# Questions at an Antibody Interface: Mutations Against a Dihydroneopterin Aldolase/Epimerase Domain

The target is a dihydroneopterin aldolase/epimerase domain-containing protein from Helicobacteraceae.

Target sequence: MTLLIEHLKVEAIIGILPEEREKAQTILVDGSFSYVFAGNYLDYVAIKELITQHLISERFGLLEEALVSLHRELKESFEELTEVNLTLKKPDILRDCLVGASLSKHY

Starting antibody Fv, with H: for the heavy chain and L: for the light, each numbered sequentially: VH: EVQLVQSGGGLVKPGGSLRLSCAASGITFLLANVSWVRQAPGKGLEWVSVINLVGRTTYADSVKGRFTISRDNSKNTLYLQMNSLRAEDTAVYYCARLEIDEETAKLNYYWGQGTLVTVSS VL: DIQMTQSPSSLSASVGDRVTITCRASQSIRNNLNWYQQKPGKAPKLLIYAASYLQSGVPSRFSGSGSETEFTLTISSLHPDDFATYYCQQFEFSQLGTFGQGTKVEIK

Structure prediction before any mutation:
Amino acid sequence: MTLLIEHLKVEAIIGILPEEREKAQTILVDGSFSYVFAGNYLDYVAIKELITQHLISERFGLLEEALVSLHRELKESFEELTEVNLTLKKPDILRDCLVGASLSKHY
Amino acid sequence: EVQLVQSGGGLVKPGGSLRLSCAASGITFLLANVSWVRQAPGKGLEWVSVINLVGRTTYADSVKGRFTISRDNSKNTLYLQMNSLRAEDTAVYYCARLEIDEETAKLNYYWGQGTLVTVSS
Amino acid sequence: DIQMTQSPSSLSASVGDRVTITCRASQSIRNNLNWYQQKPGKAPKLLIYAASYLQSGVPSRFSGSGSETEFTLTISSLHPDDFATYYCQQFEFSQLGTFGQGTKVEIK
């Protein structure tokens, strides 16, 4: 069973530039969450809130750091996960392109 | 107005049990990070237990196997069941709820008023 | 486990003094450091989170700096309301955080 969360917008402090450390910016989140279904569906509201609250509270520097931390927190909170794919993008940092990072993990 | 109102403290003999309660109004415990923090008389703060937004629980080593954190979302109430109490568990216990404003990306904690637990023979 | 060490454990100061409190982590915690103020008989009050972000309603005379392993809380000009105990805390989302032992700021 695979849950999809697409186009999640999170306002958070992220990045290493001085102006990035002072003001929140939009992070676009796309993810897929595969799990073993054993009578209980994965709660997509809980996953969305975990991602949102984690990104806001941790104030990451690099997107890659955020991805590693999110994968750990998701697997620790949802032991039924067998595969997680996450992409984080910073749509407002560059005028002429969309910059991001992606990480996939199997469990 | 957000309020966290605590109850359930008191005097108990070693080996006894107590259940602490923390009832919230003006804010929900649903999908929230909620904690118990204690402070022994004249000592510093200790984070005792956390129930995270998906219901996973974490405990300090000093209380594992004796304390159980739980949440009743229908009553908007956090509990700490304390069993096999020891003299070193004597403390003021605070409940704390992490608030994250998703629109402003700002962070806060709401605290209960504190509940004294005394474990003495 | 991460250990948090505060310095000094207590200090005496006068109104108007500049006060500096240091917190050292046993390993890097990036910027995941909170500062709290606690007065006798009261719950802790969050002053600063993520090392340097001032909580709403906290006077601007409070400031935080540092990262990785060494952090500083500064009160630029001490007020009578600032006599309290101050704690640093390593913060980790959904986990237990570790407090420093506290720094008591007393009137001289």
């Amino acid at each position: 069973m695979t849950l999809l969360i697409e186009h999640l917008k999170v306002e958070a402090i992220i990045g290493i530039l001085p102006e990035e450390r002072e003001k929140a910016q939009t992070i676009l989140v796309d993810g897929s969450f595969s799990y073993v279904f054993a009578g209980n569906y994965l709660d997509y509201v809980a996953i969305k809130e975990l991602i949102t609250q984690h990104l806001i509270s941790e104030r990451f520097g690099l997107l890659e750091e955020a991805l590693v931390s999110l994968h750990r927190e998701l697997k620790e909170s949802f032991e039924e996960l067998t595969e997680v794919n996450l992409t984080l993008k910073k749509p407002d940092i560059l005028r002429d392109c969309l910059v991001g990072a992606s990480l996939s993990k199997h469990y | 107005e957000v309020q966290l109102v605590q109850s359930g403290g008191g005097l108990v003999k070693p080996g006894g049990s107590l259940r602490l309660s923390c009832a919230a109004s003006g804010i929900t415990f649903l999908l929230a990070n909620v904690s118990w923090v204690r402070q022994a008389p004249g000592k510093g703060l200790e984070w005792v237990s956390v129930i995270n937004l998906v219901g996973r629980t974490t405990y300090a080593d000093s209380v594992k196997g004796r304390f159980t954190i739980s949440r009743d979302n229908s009553k908007n109430t956090l509990y700490l069941q304390m069993n096999s109490l020891r003299a070193e568990d004597t403390a003021v216990y605070y409940c704390a709820r992490l608030e994250i404003d998703e629109e402003t990306a700002k962070l806060n904690y709401y605290w209960g008023q504190g509940t004294l637990v005394t474990v003495s023979s | 486990d991460i250990q948090m060490t505060q310095s000094p454990s207590s200090l005496s100061a006068s109104v108007g003094d500049r006060v500096t409190i240091t917190c050292r982590a046993s390993q890097s915690i990036r910027n995941n450091l909170n500062w709290y103020q606690q007065k006798p008989g009261k719950a802790p009050k969050l002053l600063i989170y993520a090392a340097s972000y001032l909580q709403s309603g906290v006077p601007s005379r409070f400031s935080g700096s540092g990262s990785e392993t060494e952090f500083t809380l500064t009160i630029s000009s001490l007020h009578p309301d600032d006599f309290a105990t101050y704690y640093c805390q390593q913060f980790e989302f959904s986990q237990l955080g570790t407090f420093g032992q506290g720094t008591k700021v007393e009137i001289k």

Every structure and every binding outcome below is computed from modeled complexes; none is measured.

## Trial 1: L:Phe93→Tyr

Problem: L:Phe93 sits in CDR-L3, and the mutation adds a hydroxyl to its ring. The template, meaning the best design so far, is the starting antibody. I'd be thankful if you could tell me: does the variant lose or gain predicted affinity?

Solution: It loses predicted affinity, so the template stays. L:Phe93 packs on target Gln53, His54, Glu58 and Glu73, with a backbone H-bond to Glu58. L:Tyr93 keeps that H-bond and adds one to Gln53, but gives up His54 and Glu73 for Ser57. L:Arg30 also loses an H-bond to the backbone of Glu58, and L:Tyr53 its packing on Arg59. The new polar contact probably doesn't cover these losses.

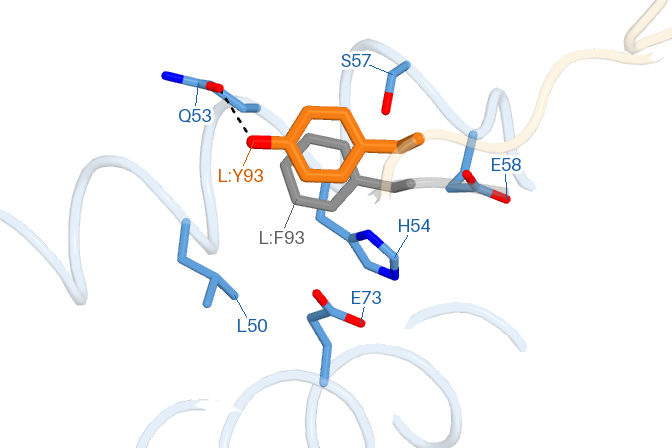
Close-up of L:Phe93→Tyr, with the old side chain gray, the new one orange and target residues, including Gln53, Glu58 and Glu73, blue. These views use one predicted model apiece and draw its polar contacts as dashes; only those that persist from model to model count as bonds in the text.

## Trial 2: H:Leu53→Lys

Problem: H:Leu53 is in CDR-H2, and lysine replaces an oily side chain with a charged one. Does this bring about stronger predicted binding than the template's?

Solution: No, predicted binding weakens by a large margin, and the template is unchanged. H:Leu53 packs on target Glu49 and Leu50, whereas the model can't place H:Lys53 with confidence. A charge is likely a poor match for Leu50, and the attraction available from Glu49 doesn't seem to make up for it.

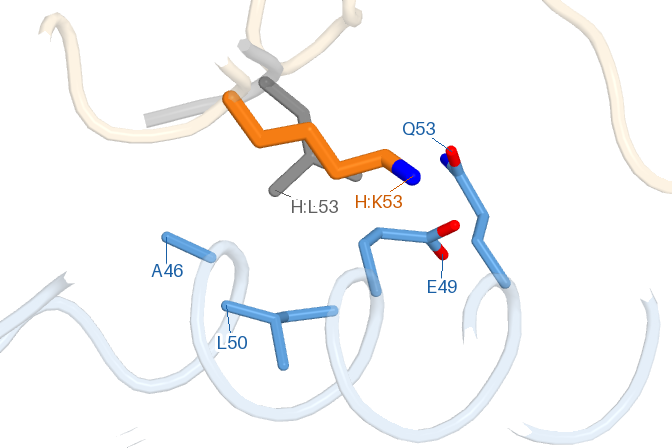
Close-up of H:Leu53→Lys, the variant laid onto the earlier design's pose, with target Ala46, Glu49, Leu50 and Gln53.

## Trial 3: H:Arg56→Leu

Problem: H:Arg56 also belongs to CDR-H2. Leucine removes its positive charge. Would you expect this to help the binder engage the target?

Solution: No, it is predicted to hinder engagement severely, and the template stands. H:Arg56 packs on target Glu76; H:Leu56 has no reliable placement. Next to an acidic residue, losing the positive charge is a plausible cause.

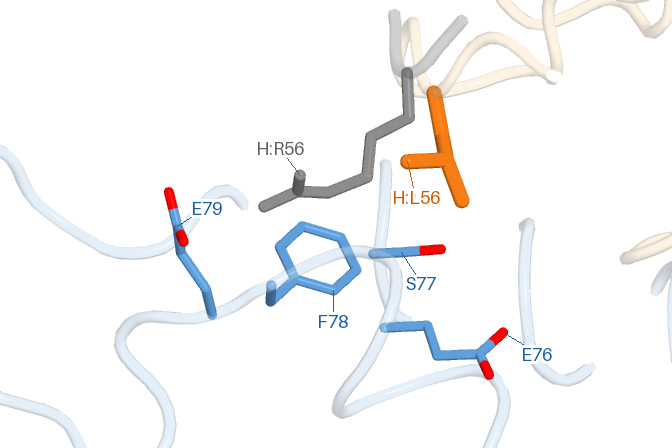
Close-up of H:Arg56→Leu, with target Glu76, Ser77, Phe78 and Glu79.

## Trial 4: L:Phe93→Val

Problem: Back at L:93, still phenylalanine in the template, valine is smaller and has no ring. Can you say whether it damages the interface?

Solution: Yes, predicted binding suffers, and the template is kept. The packing on target Gln53, His54, Glu58 and Glu73 disappears, as does the backbone H-bond to Glu58, leaving L:Val93 only a glancing touch on Ser57. L:Arg30 loses its H-bond to the backbone of Glu58 too. Valine is probably too small to cover this patch.

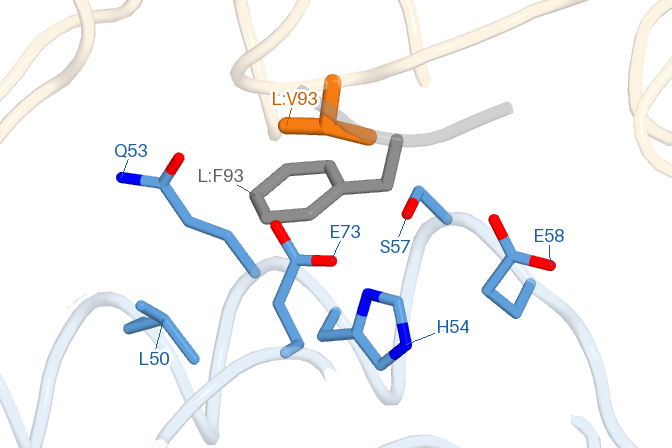
Close-up of L:Phe93→Val, with target residues including Gln53, His54, Glu58 and Glu73.

## Trial 5: L:Phe93→Thr

Problem: Threonine at L:93 is about valine's size but carries a hydroxyl. True or false: the binder is now predicted to bind less well than the template?

Solution: True, and the predicted drop is large; the template holds. The contacts of L:Phe93 have no dependable replacement, since L:Thr93 can't be positioned with confidence. A small, polar side chain likely offers too little surface here.

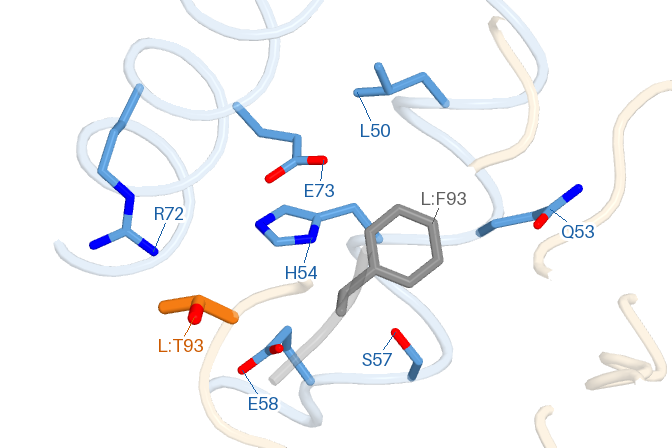
Close-up of L:Phe93→Thr, the variant laid onto the earlier design's pose, with target residues including Gln53, Glu58, Arg72 and Glu73.

## Trial 6: H:Leu53→Ala, L:Arg30→Pro and L:Ser94→Phe

Problem: Three mutations arrive together, in CDR-H2, CDR-L1 and CDR-L3. Would they leave the binder binding the target any differently?

Solution: Yes, far more weakly by prediction, so none is carried forward. In the template, H:Leu53 packs on target Glu49 and Leu50, L:Arg30 forms a salt bridge with Glu58 and an H-bond to its backbone, and L:Ser94 H-bonds to Glu73. None of the replacements is placed reliably. Proline certainly can't supply arginine's charge, but the trial doesn't separate the three effects.

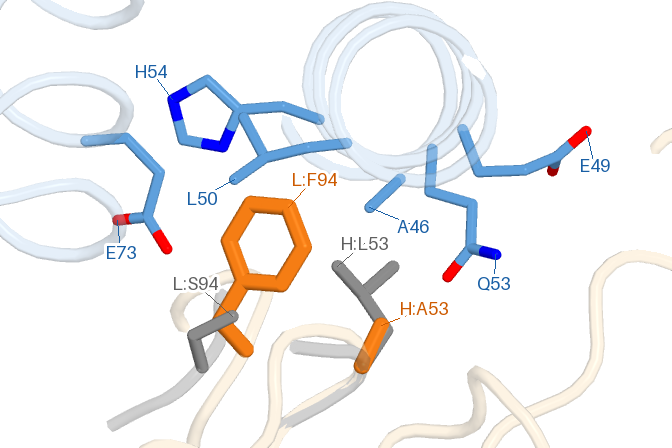
Close-up of H:Leu53→Ala and L:Ser94→Phe, the variant laid onto the earlier design's pose, with target residues including Glu49, Leu50 and Glu73.

## Trial 7: H:Arg56→Tyr

Problem: H:56 now receives tyrosine, which is large and aromatic but uncharged. Does the variant lose or gain predicted affinity?

Solution: It loses a great deal of predicted affinity, and the starting antibody is still the template. H:Arg56 packs on target Glu76, while the pose of H:Tyr56 is uncertain. As with leucine, the missing positive charge is a likely reason: size alone doesn't rescue the position.

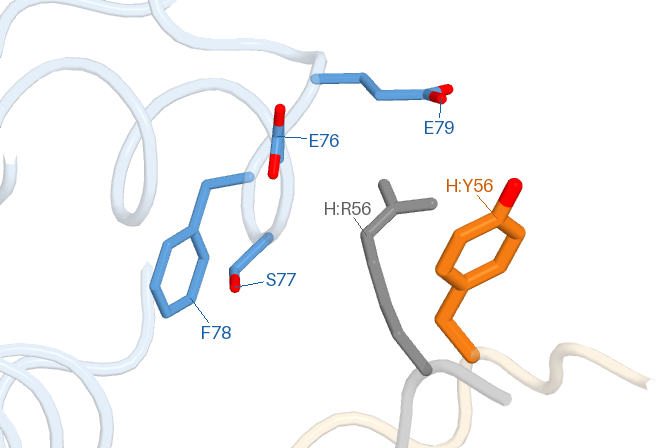
Close-up of H:Arg56→Tyr, with target Glu76, Ser77, Phe78 and Glu79.

## Trial 8: H:Glu102→Lys, L:Tyr49→Glu and L:Phe93→Tyr

Problem: This trio changes CDR-H3, a light-chain framework residue and CDR-L3. Does it bring about stronger predicted binding than the template's?

Solution: Yes, stronger binding is predicted, and the triple variant becomes the template. H:Glu102 sits near target Glu49, like charge facing like; H:Lys102 forms a salt bridge with it and keeps packing on Thr52, though not on Ile56. L:Tyr49 packs on Arg59, and L:Glu49 forms a salt bridge there instead. L:Tyr93 makes the same contacts as in Trial 1, where it was predicted to hurt on its own. The two new charge pairs are therefore the likelier source of the gain, though they are never tested apart.

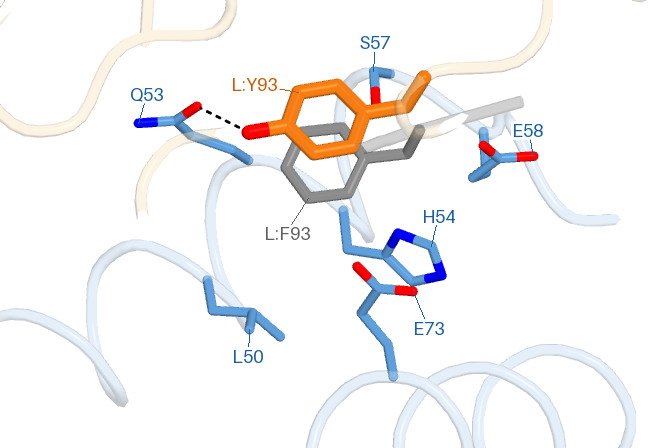
Close-up of L:Phe93→Tyr, with target residues including Gln53, Ser57, Glu58 and Glu73.

## Trial 9: L:Glu92→His

Problem: L:Glu92, in CDR-L3, gives up its acid for an imidazole ring. Would you expect this to help the binder engage the target?

Solution: No, predicted engagement is about the same, and the template stays. Both side chains do no more than graze target Glu58, so there is probably little here to gain or lose.

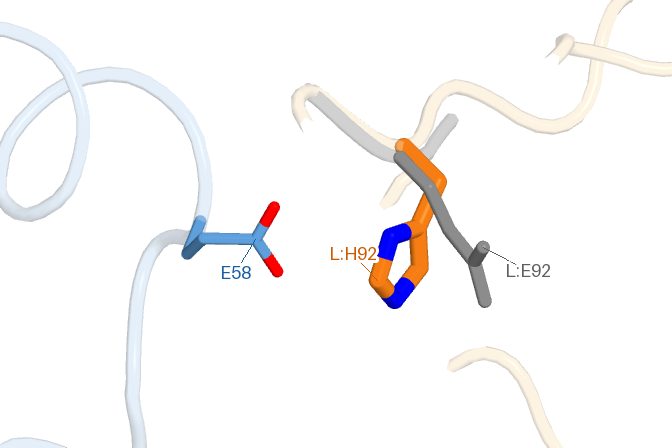
Close-up of L:Glu92→His, with target Glu58.

## Trial 10: H:Leu31→Glu, H:Ile100→Glu and L:Phe91→Leu

Problem: Two heavy-chain residues, in CDR-H1 and CDR-H3, become acids, while CDR-L3 swaps a ring for leucine. Can you tell whether this damages the interface?

Solution: Yes, predicted binding suffers badly, and the template is retained. H:Glu31 keeps the backbone H-bond to target Gln53 but loses the packing on Ala46. H:Glu100 still packs on Gln53 and Ile56. L:Leu91 loses the packing on Ser57, and L:Tyr93 its H-bond to Gln53. Acids probably suit Ala46 and Ile56 poorly, but blame can't be divided among the three.

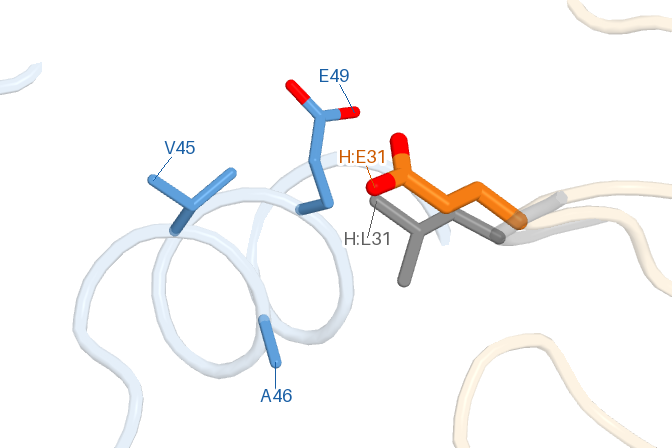
Close-up of H:Leu31→Glu, with target Val45, Ala46 and Glu49.

## Trial 11: H:Lys102→Arg

Problem: In CDR-H3, one positive side chain replaces another. True or false: the binder is now predicted to bind less well than the template?

Solution: False; it is predicted to bind about equally well, and the template remains. Both residues form a salt bridge with target Glu49 and pack on Thr52. Positive charge seems to matter more here than which residue carries it.

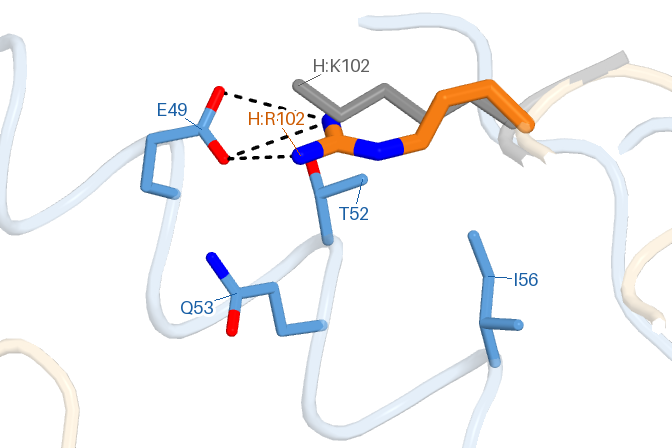
Close-up of H:Lys102→Arg, with target Glu49, Thr52, Gln53 and Ile56.

## Trial 12: H:Ala105→Ile

Problem: Further along CDR-H3, a small side chain becomes a larger, greasy one. Would this leave the binder binding any differently?

Solution: Yes, more strongly by prediction, and the variant becomes the template. H:Ala105 only brushes target Glu11, Ala12, Ala24 and Ile56. H:Ile105 packs firmly on Glu11, and a backbone H-bond to Arg59 appears. Elsewhere, L:Arg30 exchanges a salt bridge with Glu65 for one with Glu58. The extra hydrophobic surface is a reasonable explanation.

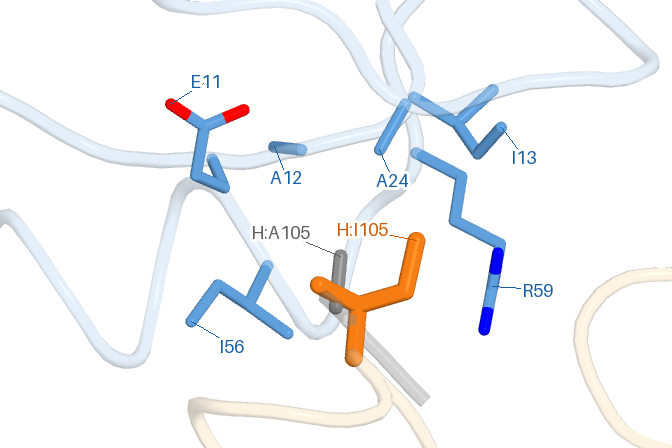
Close-up of H:Ala105→Ile, with target residues including Glu11, Ala12, Ala24 and Arg59.

## Trial 13: H:Ile105→Leu, L:Asn31→Thr and L:Tyr93→Arg

Problem: The three mutations fall in CDR-H3, CDR-L1 and CDR-L3. Does the combination lose or gain predicted affinity?

Solution: It loses a great deal, by prediction, and the template is unchanged. H:Leu105 packs on target Glu11, Ala12 and Ile56 and keeps the backbone H-bond to Arg59. L:Thr31 drops a slight contact. L:Arg93 still packs on Gln53 and His54 but loses both H-bonds, to Gln53 and Glu58, and the packing on Glu58 and Glu73. The clearest damage is at L:93, though the trial can't prove that it drives the result.

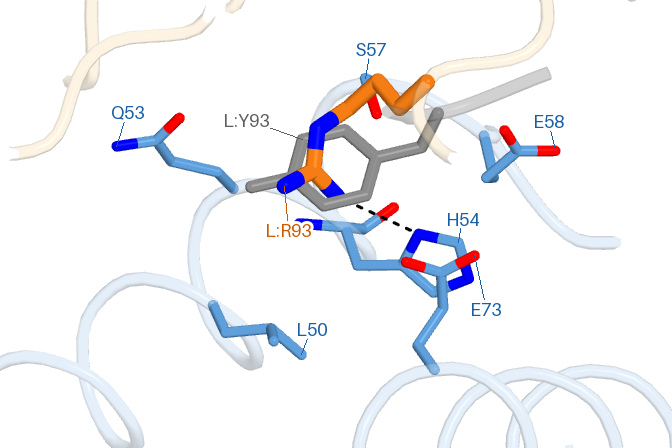
Close-up of L:Tyr93→Arg, with target residues including Gln53, His54, Glu58 and Glu73.

## Trial 14: L:Tyr93→Ile

Problem: L:Tyr93 now changes alone, to a branched aliphatic residue. Does this bring about stronger predicted binding?

Solution: No, predicted binding weakens, and the template stays. L:Ile93 keeps the backbone H-bond to target Glu58 and packs on Gln53, Ser57 and Glu58. It loses the H-bond to Gln53 and the packing on His54 and Glu73. Isoleucine has neither ring nor hydroxyl, which may account for the loss.

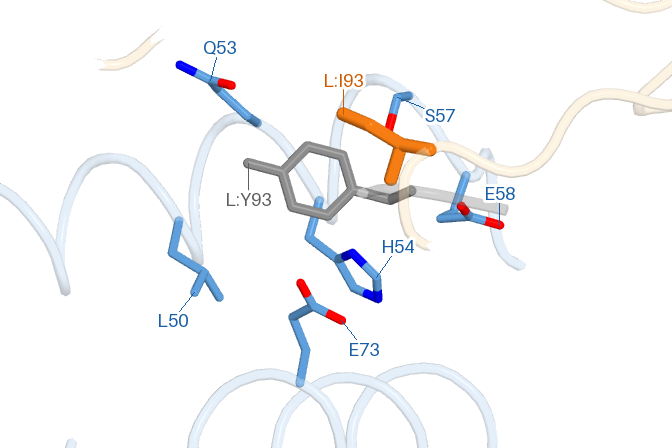
Close-up of L:Tyr93→Ile, with target residues including Gln53, His54, Glu58 and Glu73.

## Trial 15: H:Leu31→Gly

Problem: In CDR-H1, this mutation removes the whole side chain. Would you expect it to help the binder engage the target?

Solution: No, predicted engagement is essentially unaffected, and the template is kept. The packing on target Ala46 goes, but the backbone H-bond to Gln53 survives. The leucine side chain therefore seems to contribute little.

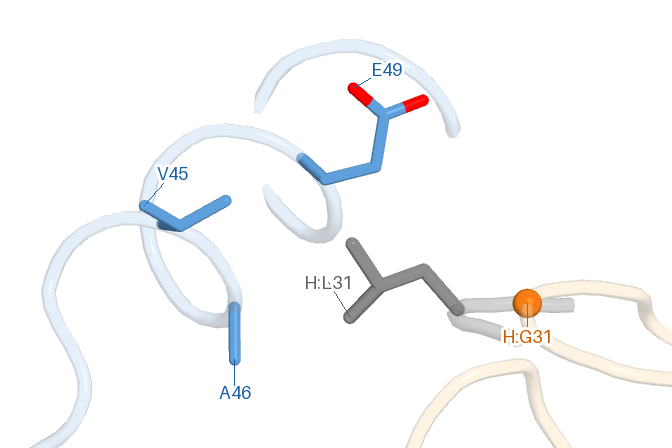
Close-up of H:Leu31→Gly, with target Val45, Ala46 and Glu49.

## Trial 16: H:Leu31→Trp, H:Leu107→Arg and L:Tyr53→Gln

Problem: CDR-H1 gains a large ring, CDR-H3 a positive charge, and CDR-L2 loses an aromatic. Does this damage the interface?

Solution: Yes, predicted binding suffers heavily, and the template stands. H:Trp31 actually packs more widely, on target Val45, Ala46 and Glu49. H:Arg107 H-bonds to the backbone of Ser57 but sits near Arg59, like charge beside like. L:Gln53 loses the packing on Ile13 and Arg59 and the H-bond to the backbone of Arg21. The last two changes look the more harmful, but that is only an inference from a bundle.

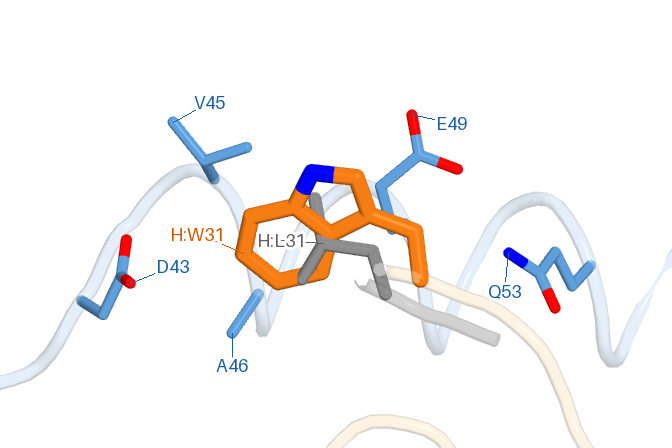
Close-up of H:Leu31→Trp, with target residues including Val45, Ala46, Glu49 and Gln53.

## Trial 17: H:Leu107→Ile

Problem: In CDR-H3, leucine gives way to its isomer. True or false: the binder is now predicted to bind less well than the template?

Solution: False; it is predicted to bind better, and the variant becomes the template. Both side chains pack on target Ser57. The only other change is that H:Ile105 now packs on Ala12 as well. The contacts explain little of this gain.

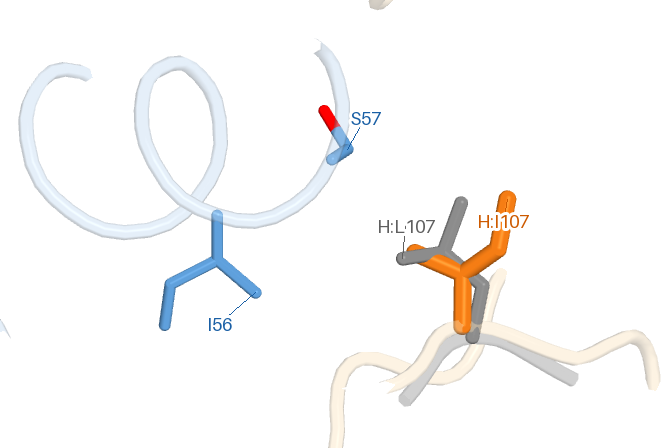
Close-up of H:Leu107→Ile, with target Ile56 and Ser57.

## Trial 18: H:Ile105→Lys

Problem: H:Ile105 becomes a long, charged residue. Would this leave the binder binding any differently?

Solution: Yes, more weakly by prediction, and the template holds. H:Ile105 packs on target Glu11, Ala12 and Ala24. H:Lys105 keeps Glu11, Ala24 and the backbone H-bond to Arg59 but loses Ala12. A charge probably fits poorly beside the two alanines, even with Glu11 close by.

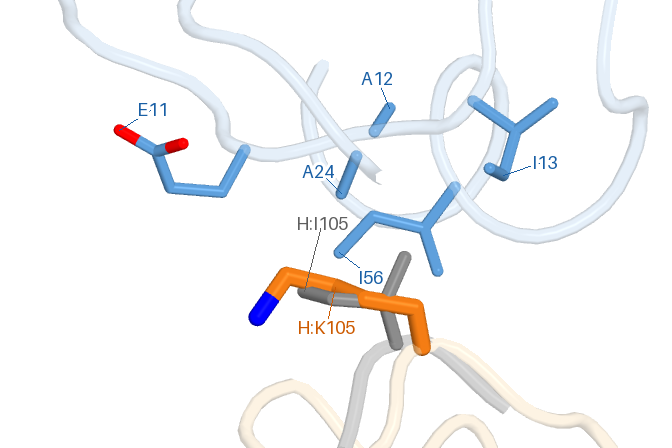
Close-up of H:Ile105→Lys, with target residues including Glu11, Ala12 and Ala24.

## The overall best design

The best design is the template from Trial 17, predicted to bind far better than the start. It carries H:Glu102→Lys, H:Ala105→Ile, H:Leu107→Ile, L:Tyr49→Glu and L:Phe93→Tyr.

Final design: VH: EVQLVQSGGGLVKPGGSLRLSCAASGITFLLANVSWVRQAPGKGLEWVSVINLVGRTTYADSVKGRFTISRDNSKNTLYLQMNSLRAEDTAVYYCARLEIDKETIKINYYWGQGTLVTVSS VL: DIQMTQSPSSLSASVGDRVTITCRASQSIRNNLNWYQQKPGKAPKLLIEAASYLQSGVPSRFSGSGSETEFTLTISSLHPDDFATYYCQQFEYSQLGTFGQGTKVEIK

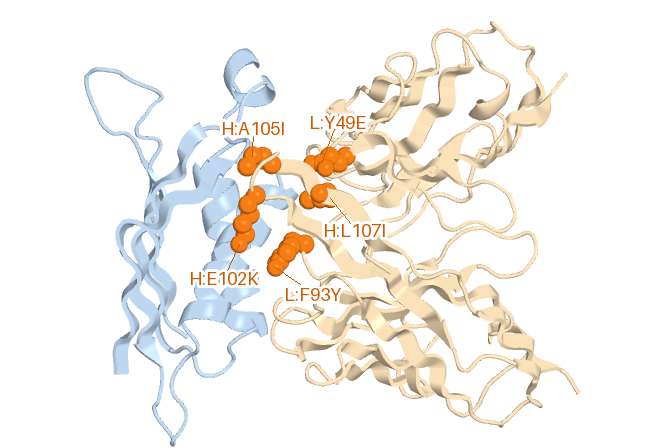
The whole final complex, target pale blue and binder pale orange, with side chains that differ from the start as orange spheres.

## What this target wants from a binder

The predictions favor matching charge to charge. H:102 wants a positive residue facing target Glu49, and lysine and arginine serve about equally. H:56 wants arginine near Glu76 and Glu79; leucine and tyrosine both fail badly in the models. L:Glu49 pairs with Arg59, though its benefit was seen only within a trio. L:Arg30 pairs with Glu58 and seems worth keeping, though its loss was tested only in a bundle.

They also favor hydrophobic side chains in a few places. H:53 wants leucine against Leu50, and lysine there is strongly disfavored. H:105 wants isoleucine near Ala12 and Ala24, ahead of alanine or lysine. H:107 prefers isoleucine to leucine, for reasons the contacts don't show.

L:93 wants an aromatic ring reaching Gln53, His54, Glu58 and Glu73. Valine, threonine and isoleucine all fall short. Phenylalanine beats tyrosine in the starting design, and it was never retried in the final one.

H:31 tolerates glycine, and L:92 tolerated histidine in an earlier template. In the final model, however, L:Glu92 forms a salt bridge with Arg72, so that tolerance may no longer hold. What to avoid, on these predictions, is like charge facing like, charge set against the oily patches, and small side chains at L:93.